# Mutating a nanobody against a SiaC family protein

The target is a SiaC family regulatory phosphoprotein domain-containing protein from Bacteroidota.

Target sequence: MEKHVIQEELKNCPGIVYYPDTNQLELVGRSIPENPELIFRRLDEWITLHFEKNKALNINIQLEYINSGSSKYLYEILKRLTGFGRSGNDVKMKWLYEEDDEAMLELGEHYRDTAGIPLQIEMIV

Starting nanobody, numbered sequentially along the chain: DVQLVESGGGLVQPGGSLRLSCAASGFTFSSYTIGWFRQAPGKEREFIGAISSKNGKPYYAVSEKGRFTISRDNSKNTLYLQMNSLRPEDTAVYYCAAGRALRVDGTSLDRVYWGQGTLVTVSS

Co-folded model of the target and the binder:
Amino acid sequence: MEKHVIQEELKNCPGIVYYPDTNQLELVGRSIPENPELIFRRLDEWITLHFEKNKALNINIQLEYINSGSSKYLYEILKRLTGFGRSGNDVKMKWLYEEDDEAMLELGEHYRDTAGIPLQIEMIV
Amino acid sequence: DVQLVESGGGLVQPGGSLRLSCAASGFTFSSYTIGWFRQAPGKEREFIGAISSKNGKPYYAVSEKGRFTISRDNSKNTLYLQMNSLRPEDTAVYYCAAGRALRVDGTSLDRVYWGQGTLVTVSS
């Protein structure tokens, strides 16, 4: 099945792509867009539609960088996904950080520890 | 089409050395993180080390630090694994892998390309 591109990866905009064959949503790259609301609203709408027909989702978050504007919206997305998981859906969330990226590791830990978001935090190279 | 082909495996005595090669084709070699994994009989595949596409810096699993050296030759599209002071516990099928990123804890990521593997046996 063909992948679904929610957001094209650009220098300052994260790539957001859904892969139906593995039921995998991926956020990759850098998130410092001029209008983060637009990008994350599209993602939020997709999530709504996805769970109308599906009871599971795997999400990998592999961001090289994220600014405070974007991180606010990402936090709300992750809280919403947590809610779906608590409602009986099979939601698995991975936070993938590069081995020397202390800031990204700490952000993932902050989301997990502050809001109870069930992130599996894993090092990548 | 992406291809990774490992070679250089074989039988070696404990304390010996061996150099593995991974010939890559079908992609821009310098744009991928490329690394080595191994799988011993009855065990899960385990990360050995990789060279990052972003900074060209090698990263090694803690357990392998000091005995194994990973290098890449972009002119030959080839990744190397130099293994020294080999032990019977190093007996495994050794795999080359390439992706945007590689997981350190041995669980695979999606969109990672794998070679067929080359067998290394460390035995008297």
């Amino acid at each position: 099945m063909e992948k679904h591109v929610i957001q094209e990866e650009l220098k300052n905009c994260p790539g957001i792509v859904y892969y139906p064959d593995t039921n995998q949503l991926e956020l990759v790259g850098r998130s410092i867009p001029e209008n983060p609301e637009l990008i994350f609203r599209r993602l939020d709408e997709w999530i709504t539609l996805h769970f109308e027909k599906n009871k599971a989702l795997n999400i990998n978050i592999q961001l090289e960088y994220i600014n405070s504007g974007s991180s606010k919206y990402l936090y709300e997305i992750l809280k919403r996904l947590t809610g779906f998981g608590r409602s009986g859906n099979d939601v698995k969330m991975k936070w993938l950080y590069e081995e020397d990226d202390e800031a990204m590791l700490e952000l993932g830990e902050h989301y997990r520890d502050t809001a109870g978001i069930p992130l599996q935090i894993e090092m990548i190279v | 089409d992406v291809q990774l082909v490992e070679s250089g495996g074989g039988l070696v005595q404990p304390g010996g050395s061996l150099r593995l090669s991974c010939a890559a084709s079908g992609f821009t070699f310098s744009s991928y993180t490329i690394g080595w994994f191994r799988q011993a009989p009855g065990k899960e595949r385990e990360f050995i080390g990789a060279i990052s596409s972003k900074n060209g810096k090698p990263y090694y699993a803690v357990s392998e630090k000091g005995r194994f050296t990973i290098s890449r030759d972009n002119s030959k599209n080839t990744l190397y694994l130099q293994m020294n002071s080999l032990r019977p516990e190093d007996t495994a099928v050794y795999y080359c892998a390439a992706g945007r990123a590689l997981r350190v804890d041995g669980t695979s990521l999606d969109r990672v390309y794998w070679g067929q593997g080359t067998l290394v046996t460390v035995s008297s």

Every structure and every change in binding described here is a computed prediction, not a measurement.

## 1. Variant R100Y+L102Y+R103L

Q: What does R100Y+L102Y+R103L, in the binder's CDR3, do?

A: Predicted affinity decreases sharply, and the starting sequence remains the working design. Binder Arg100 ordinarily forms a salt bridge with target Glu9 and rests on Val28. Binder Leu102 makes a backbone hydrogen bond with target Val125, while binder Arg103 only grazes the surface. The variant cannot be placed reliably on the target, and no single mutation can be blamed.

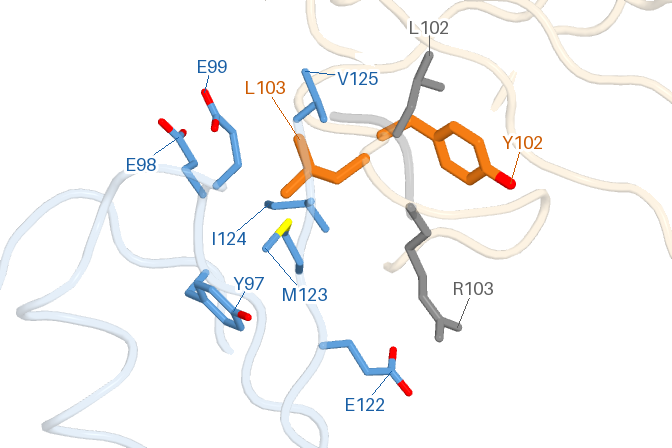
R103L and L102Y laid onto the earlier pose near target Glu99 and Glu122 to Val125, with old side chains gray, new ones orange and target residues blue. Only one of the repeated predictions is pictured each time, with dashes for its possible hydrogen bonds; the text counts only contacts that most of the models share.

## 2. Variant R111S

Q: How does R111S, which shortens a CDR3 side chain, fare?

A: Predicted affinity increases, and this becomes the working design. Binder Arg111 lies against target Tyr19 and pairs with Glu26, whereas serine merely brushes target Thr22. The binder shifts: its Tyr32 gains a hydrogen bond to target Tyr19, and its Ser52 and Lys54 reach target Val125, while its Thr33 and Ala101 lose their packing. The long arginine may restrict how the binder settles, at a cost that outweighs its salt bridge.

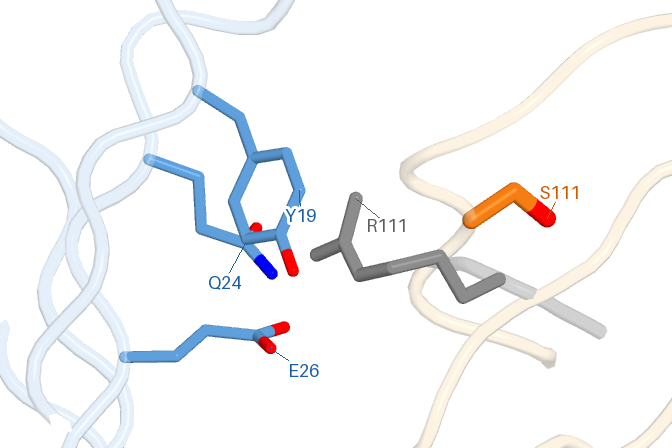
R111S beside target Tyr19, Gln24 and Glu26.

## 3. Variant R103I+D105S+D110G

Q: What follows when R103I+D105S+D110G removes three charges from CDR3?

A: Predicted affinity increases greatly, and all three mutations join the working design. Binder Arg103 pairs with target Glu122 but also sits near the positive Lys94; isoleucine instead packs against target Leu96, Glu122 and Ile124. Binder Ser105 hydrogen-bonds to target Glu122, which the aspartate hardly reaches. Binder Gly110 trades the aspartate's links to target Asn60 and Lys94 for backbone hydrogen bonds to Gln24 and Glu26.

The pose moves again, bringing binder Thr33 and Tyr59 into packing contacts and undoing those just gained by Tyr32, Ser52 and Lys54. Uncharged, compact residues plausibly let the loop lie closer to the target's strands, though the individual contributions cannot be separated.

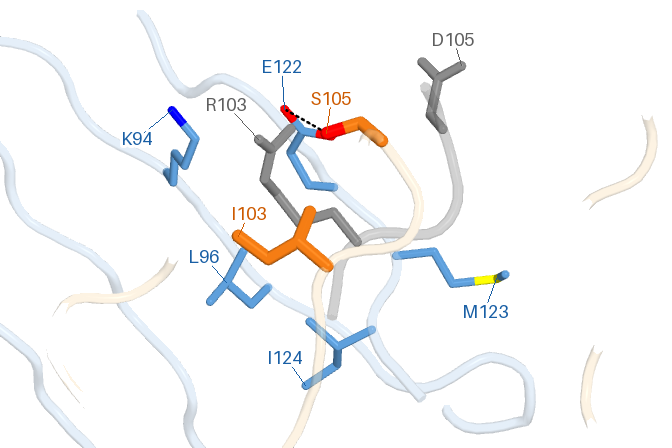
R103I and D105S with target Lys94, Leu96, Glu122, Met123 and Ile124.

## 4. Variant Y32K

Q: What is the effect of Y32K in CDR1?

A: It is predicted to be tolerated, with no real change, and is not kept. In the current pose, neither tyrosine nor lysine holds a lasting contact with the target, which may explain the indifference. Binder Tyr59 loses its packing against target Glu99 at no evident cost.

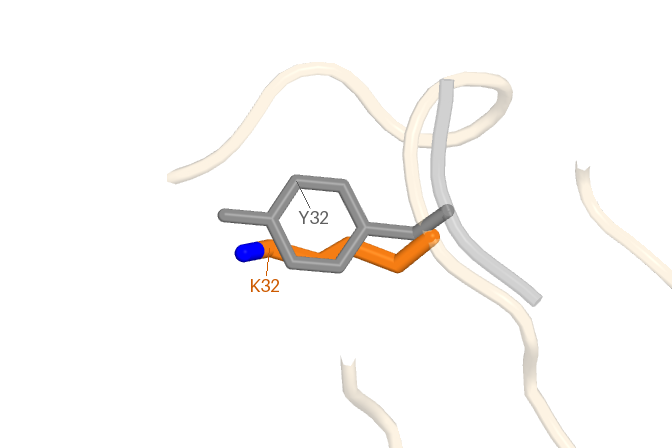
Y32K, with no target residue near enough to be drawn.

## 5. Variant L109F

Q: How does CDR3 respond to the aromatic ring of L109F?

A: The mutation is predicted to be very damaging, so leucine stays. Binder Leu109 nestles against target Glu26, Asn60 and Leu96. Phenylalanine keeps two of these partners but meets target Gln62 in place of Asn60. Both side chains are hydrophobic, so the ring's size or shape is the likelier problem.

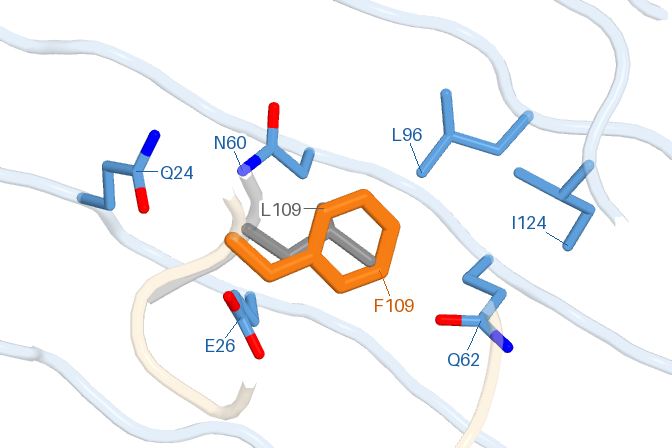
L109F among target Glu26, Asn60, Gln62 and Leu96.

## 6. Variant S111F

Q: What happens with S111F in CDR3?

A: Predicted affinity decreases, and serine is retained. In the working design, binder Ser111 touches target Tyr19 and hydrogen-bonds to Glu26. Phenylalanine offers only a backbone hydrogen bond to target Gln24. The binder shifts, gaining some contacts but losing packing by its Thr33 and Tyr59. A small polar side chain seems to suit this spot better.

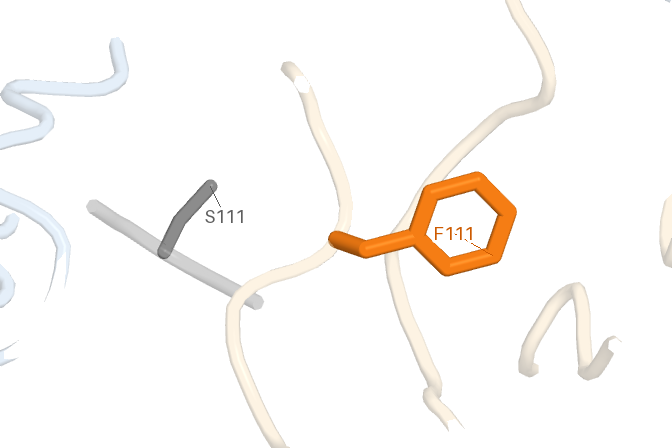
S111F, with the old binder laid onto the new pose and no target residue close enough to draw.

## 7. Variant L109Y

Q: What does L109Y, a ring bearing a hydroxyl, do in CDR3?

A: Predicted affinity decreases steeply, and the mutation is dropped. Tyrosine stays against target Glu26 and hydrogen-bonds to Gln62, but lacks leucine's packing with target Asn60 and Leu96. Binder Ser108 and Gly110 also lose their backbone bonds to target Gln24. As with phenylalanine, the ring appears to fit poorly, and a new hydrogen bond does not compensate.

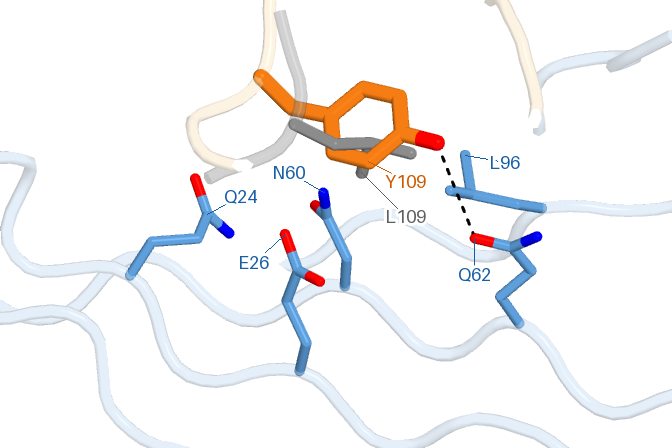
L109Y with target Gln24, Glu26, Asn60, Gln62 and Leu96.

## 8. Variant A101V

Q: How does the extra bulk of A101V play out in CDR3?

A: It is predicted to be damaging, and alanine stays. Binder Ala101 sits against target Ile124, and valine reaches Gln62 as well. However, the neighbouring binder Arg100 loses its hold on target Glu9 and Val28, and binder Tyr59 leaves target Met123. The branched side chain may nudge its surroundings out of place.

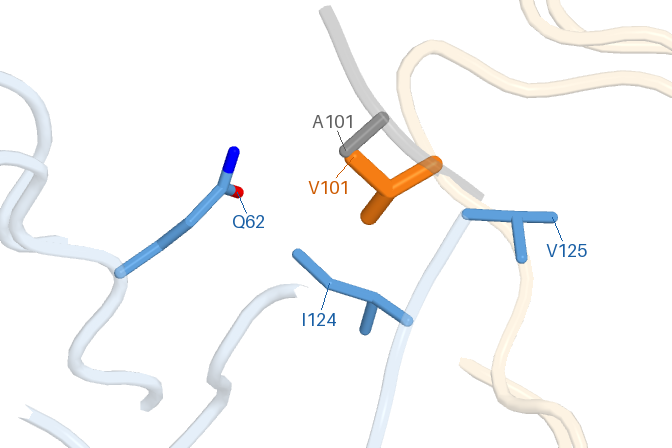
A101V near target Gln62, Ile124 and Val125.

## 9. Variant P58T+A101S+S108G

Q: What comes of P58T+A101S+S108G, spanning CDR2 and CDR3?

A: Predicted affinity decreases greatly, and none is adopted. Binder position 58 has no stable target contact either way. Binder Ser101 keeps the packing with target Ile124 and adds a hydrogen bond to Gln62, while binder Gly108 preserves the backbone bond to target Gln24. These contacts do not explain so large a loss. Removing a proline and adding a glycine could make the loops more flexible and costlier to order.

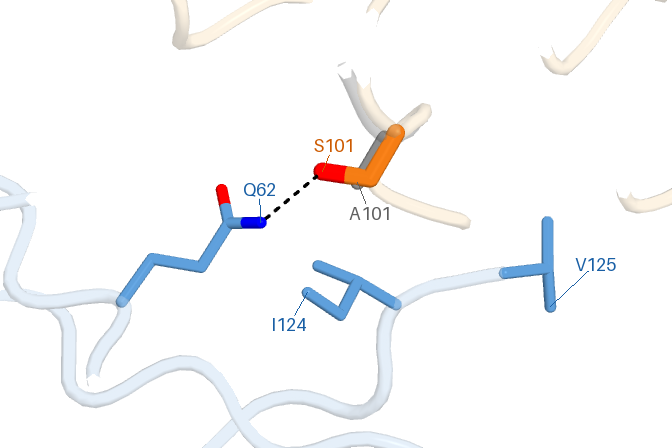
A101S near target Gln62, Ile124 and Val125.

## 10. Variant S111R

Q: What does S111R do, returning the original arginine to the altered CDR3?

A: The reversal is predicted to be highly damaging, so the working design keeps serine. Arginine still contacts target Tyr19 and replaces serine's hydrogen bond to Glu26 with a salt bridge. Meanwhile, binder Arg100, Ile103 and Ser108 lose contacts with target Glu64, Ile124 and Gln24, respectively. Bulk here again seems to unsettle the wider interface, even when the charges match.

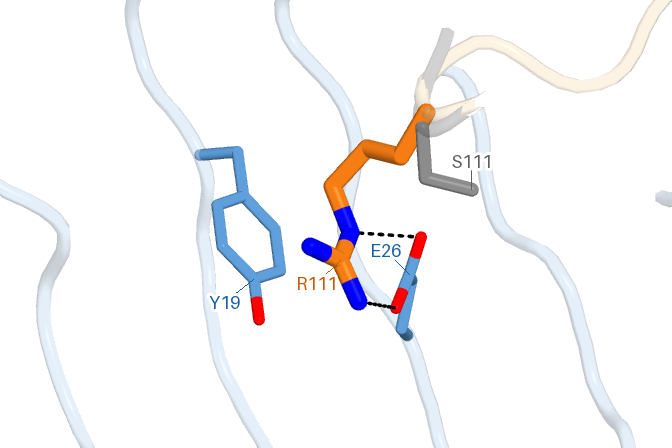
S111R beside target Tyr19 and Glu26, with the old binder laid onto the new pose.

## 11. Variant Y59R

Q: How does Y59R in CDR2 affect binding?

A: Predicted affinity is essentially unchanged, and tyrosine stays. Binder Tyr59 lies across target Glu99, Met123 and Val125. Arginine keeps the Val125 contact, gives up Met123 and forms a salt bridge with Glu99. The charge pairing may roughly offset the lost packing.

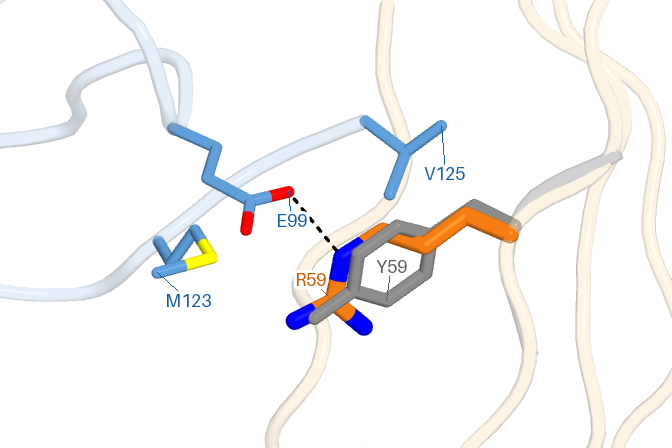
Y59R with target Glu99, Met123 and Val125.

## 12. Variant S31R+I103T+G110S

Q: What is the result of S31R+I103T+G110S, in CDR1 and CDR3?

A: A large decrease in predicted affinity rules the set out. Binder position 31 makes no persistent contact before or after. Binder Thr103 retains target Ile124 but loses Leu96 and Glu122. Binder Ser110 keeps its backbone bonds, adds hydrogen bonds to target Thr22 and Gln24, and meets Tyr19, which binder Ser111 no longer touches. Reduced hydrophobic packing at 103 or crowding at 110 could be responsible.

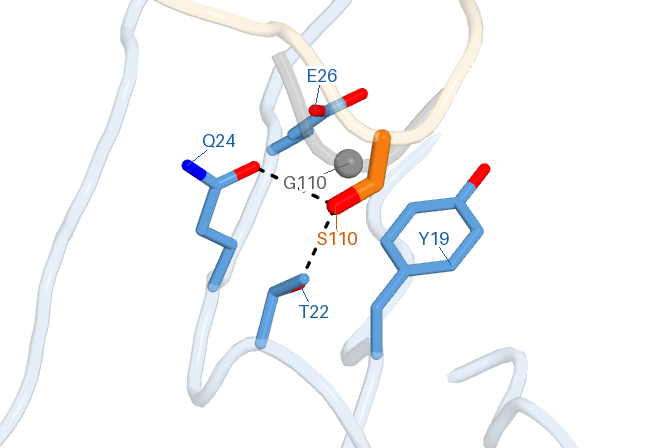
G110S among target Tyr19, Thr22, Gln24 and Glu26.

## 13. Variant V104I

Q: What does the added carbon of V104I do in CDR3?

A: It is predicted to be tolerated, without benefit, and valine remains. Both residues make a backbone hydrogen bond with target Met123 and pack against Met123 and Val125. There appears to be room for the slightly longer side chain, but nothing new for it to touch.

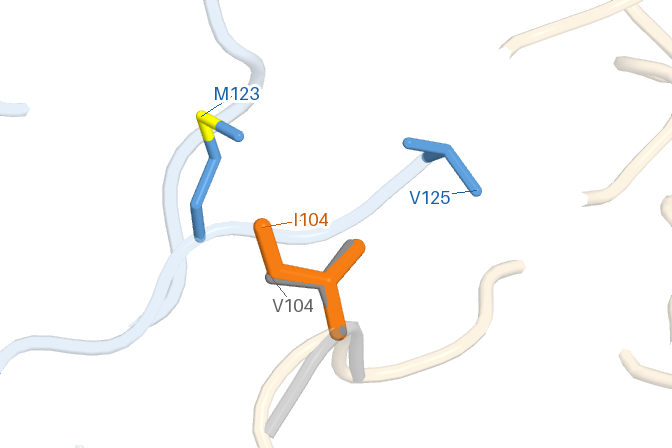
V104I against target Met123 and Val125.

## 14. Variant A101D

Q: How does a negative charge from A101D fare in CDR3?

A: Predicted affinity decreases drastically, and the mutation is discarded. Alanine's methyl group rests on target Ile124, whereas the variant yields no dependable pose. A larger, charged group is probably hard to bury against that hydrophobic side chain. Valine and the serine-containing variant also point toward a preference for alanine.

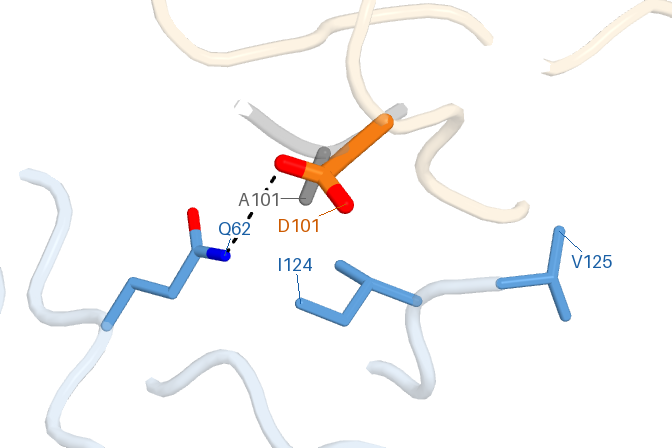
A101D with target Gln62, Ile124 and Val125.

## 15. Variant A50V+L102I+V104W

Q: What do the hydrophobic swaps A50V+L102I+V104W do in CDR2 and CDR3?

A: Together they are predicted to be severely damaging and are not carried forward. Binder Ala50 skims target Val125, while binder Leu102 and Val104 pair backbone to backbone with target Val125 and Met123. The variant's placement is too uncertain to assign contacts. Added bulk or branching may disrupt this strand-like pairing, but the cause is not isolated.

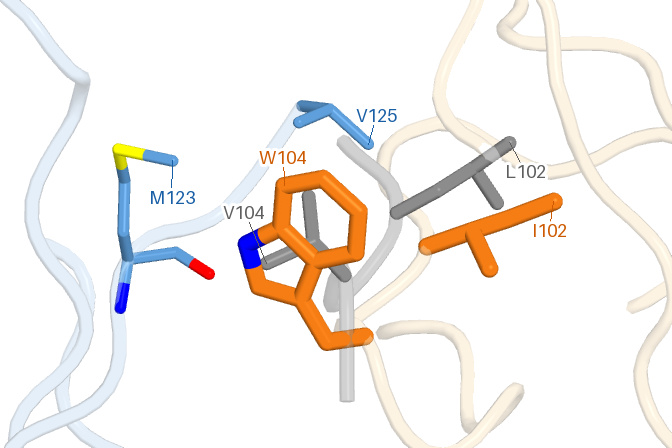
V104W and L102I near target Met123 and Val125.

## 16. Variant T33M

Q: What happens when T33M lengthens a CDR1 side chain?

A: Predicted affinity decreases strongly, and threonine is kept. Either residue packs against target Val125, but with methionine, binder Lys54 loses its salt bridge to target Glu98. The longer chain may crowd this region, although the contacts only partly account for the size of the effect.

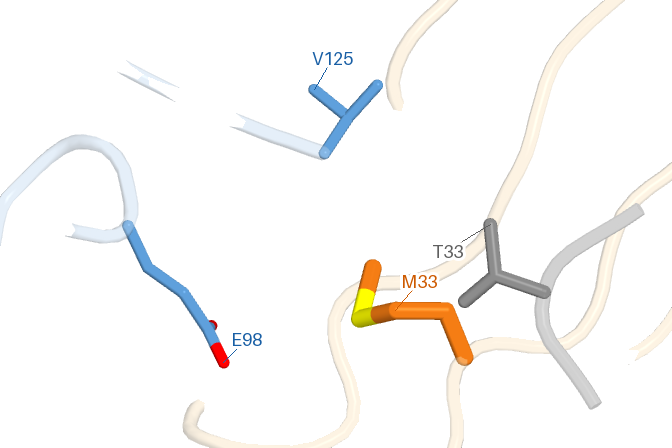
T33M beside target Glu98 and Val125.

## 17. Variant Y59P+L102F+S105V

Q: Where does Y59P+L102F+S105V, in CDR2 and CDR3, lead?

A: The combination is predicted to be very damaging, and the working design stands. No trustworthy pose emerges. Proline is unlikely to match the broad packing of binder Tyr59, and valine lacks the hydroxyl that links binder Ser105 to target Glu122. Phenylalanine at binder position 102 might also disturb the backbone bond to target Val125. Any of these could contribute.

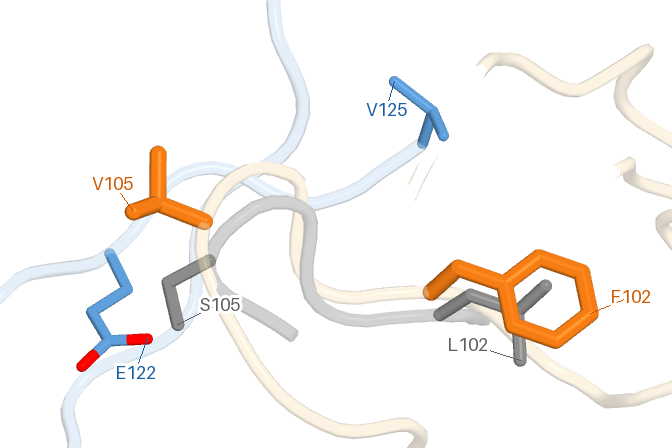
L102F and S105V with target Glu122 and Val125.

## 18. Variant Y59V+R100S+G110N

Q: How does Y59V+R100S+G110N, in the same two loops, compare?

A: Predicted affinity decreases by a wide margin, and the set is rejected. Binder Val59 keeps only target Val125 from tyrosine's partners. Binder Ser100 loses arginine's salt bridges to target Glu9 and Glu64 and its packing with Val28. Binder Asn110 reaches target Tyr19 and Thr22 but forfeits the backbone bond to Gln24. The lost charge pairing is a plausible cause, though it is not tested alone.

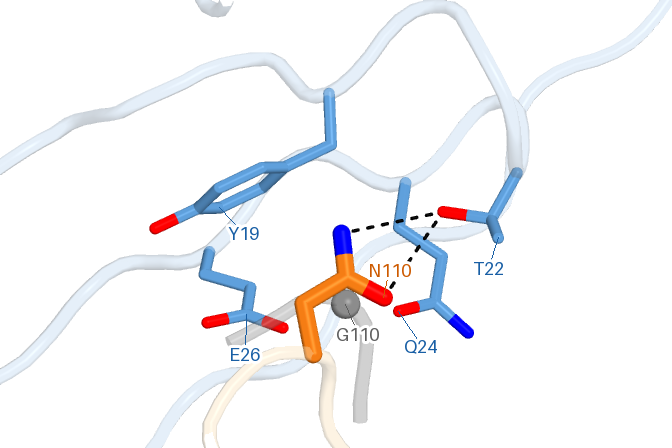
G110N among target Tyr19, Thr22, Gln24 and Glu26.

## The resulting design

The best design is variant 3, which carries R103I+D105S+D110G+R111S relative to the start. Its predicted affinity is far higher than that of the starting nanobody, and its interface is modelled with confidence.

Final sequence: DVQLVESGGGLVQPGGSLRLSCAASGFTFSSYTIGWFRQAPGKEREFIGAISSKNGKPYYAVSEKGRFTISRDNSKNTLYLQMNSLRPEDTAVYYCAAGRALIVSGTSLGSVYWGQGTLVTVSS

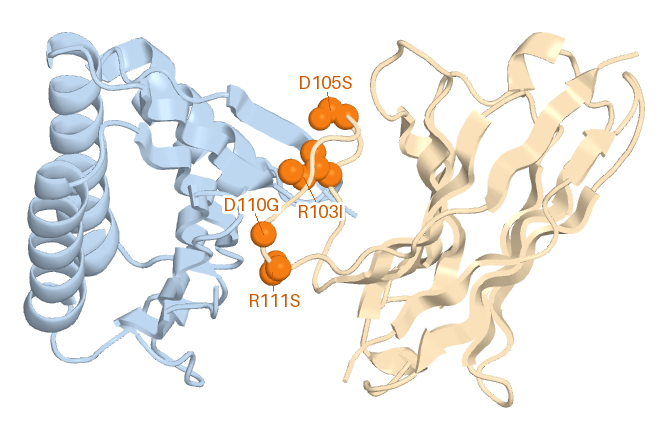
The whole final complex, with the target pale blue, the binder pale orange and side chains that differ from the start as orange spheres.

## What this target wants from a binder

The predictions favor a CDR3 that lies along the target's strands and bonds through its backbone: binder positions 102 and 104 to target Val125 and Met123, and binder positions 108 and 110 around target Gln24 and Glu26.

Aliphatic side chains of modest size supply the packing. Binder Ala101 and Ile103 cover target Ile124, binder Ile103 and Leu109 share target Leu96, and position 104 accepts valine or isoleucine. Small, uncharged residues are favored at binder positions 105, 110 and 111, facing target Glu122 and Glu26. Ser111 is supported on its own, whereas Ile103, Ser105 and Gly110 are supported as a group.

Positive charges meet the target's acidic loops, with binder Arg100 at target Glu9 and Glu64, and binder Lys54 at target Glu98. Binder position 59 takes tyrosine or arginine beside target Glu99, and the compact binder Thr33 suits target Val125.

The predictions argue against aromatic rings at binder position 109, bulky residues at 111, larger or charged replacements for Ala101, and methionine at 33. An extra hydrogen bond or salt bridge is not expected to help when it costs the neighbouring residues their fit.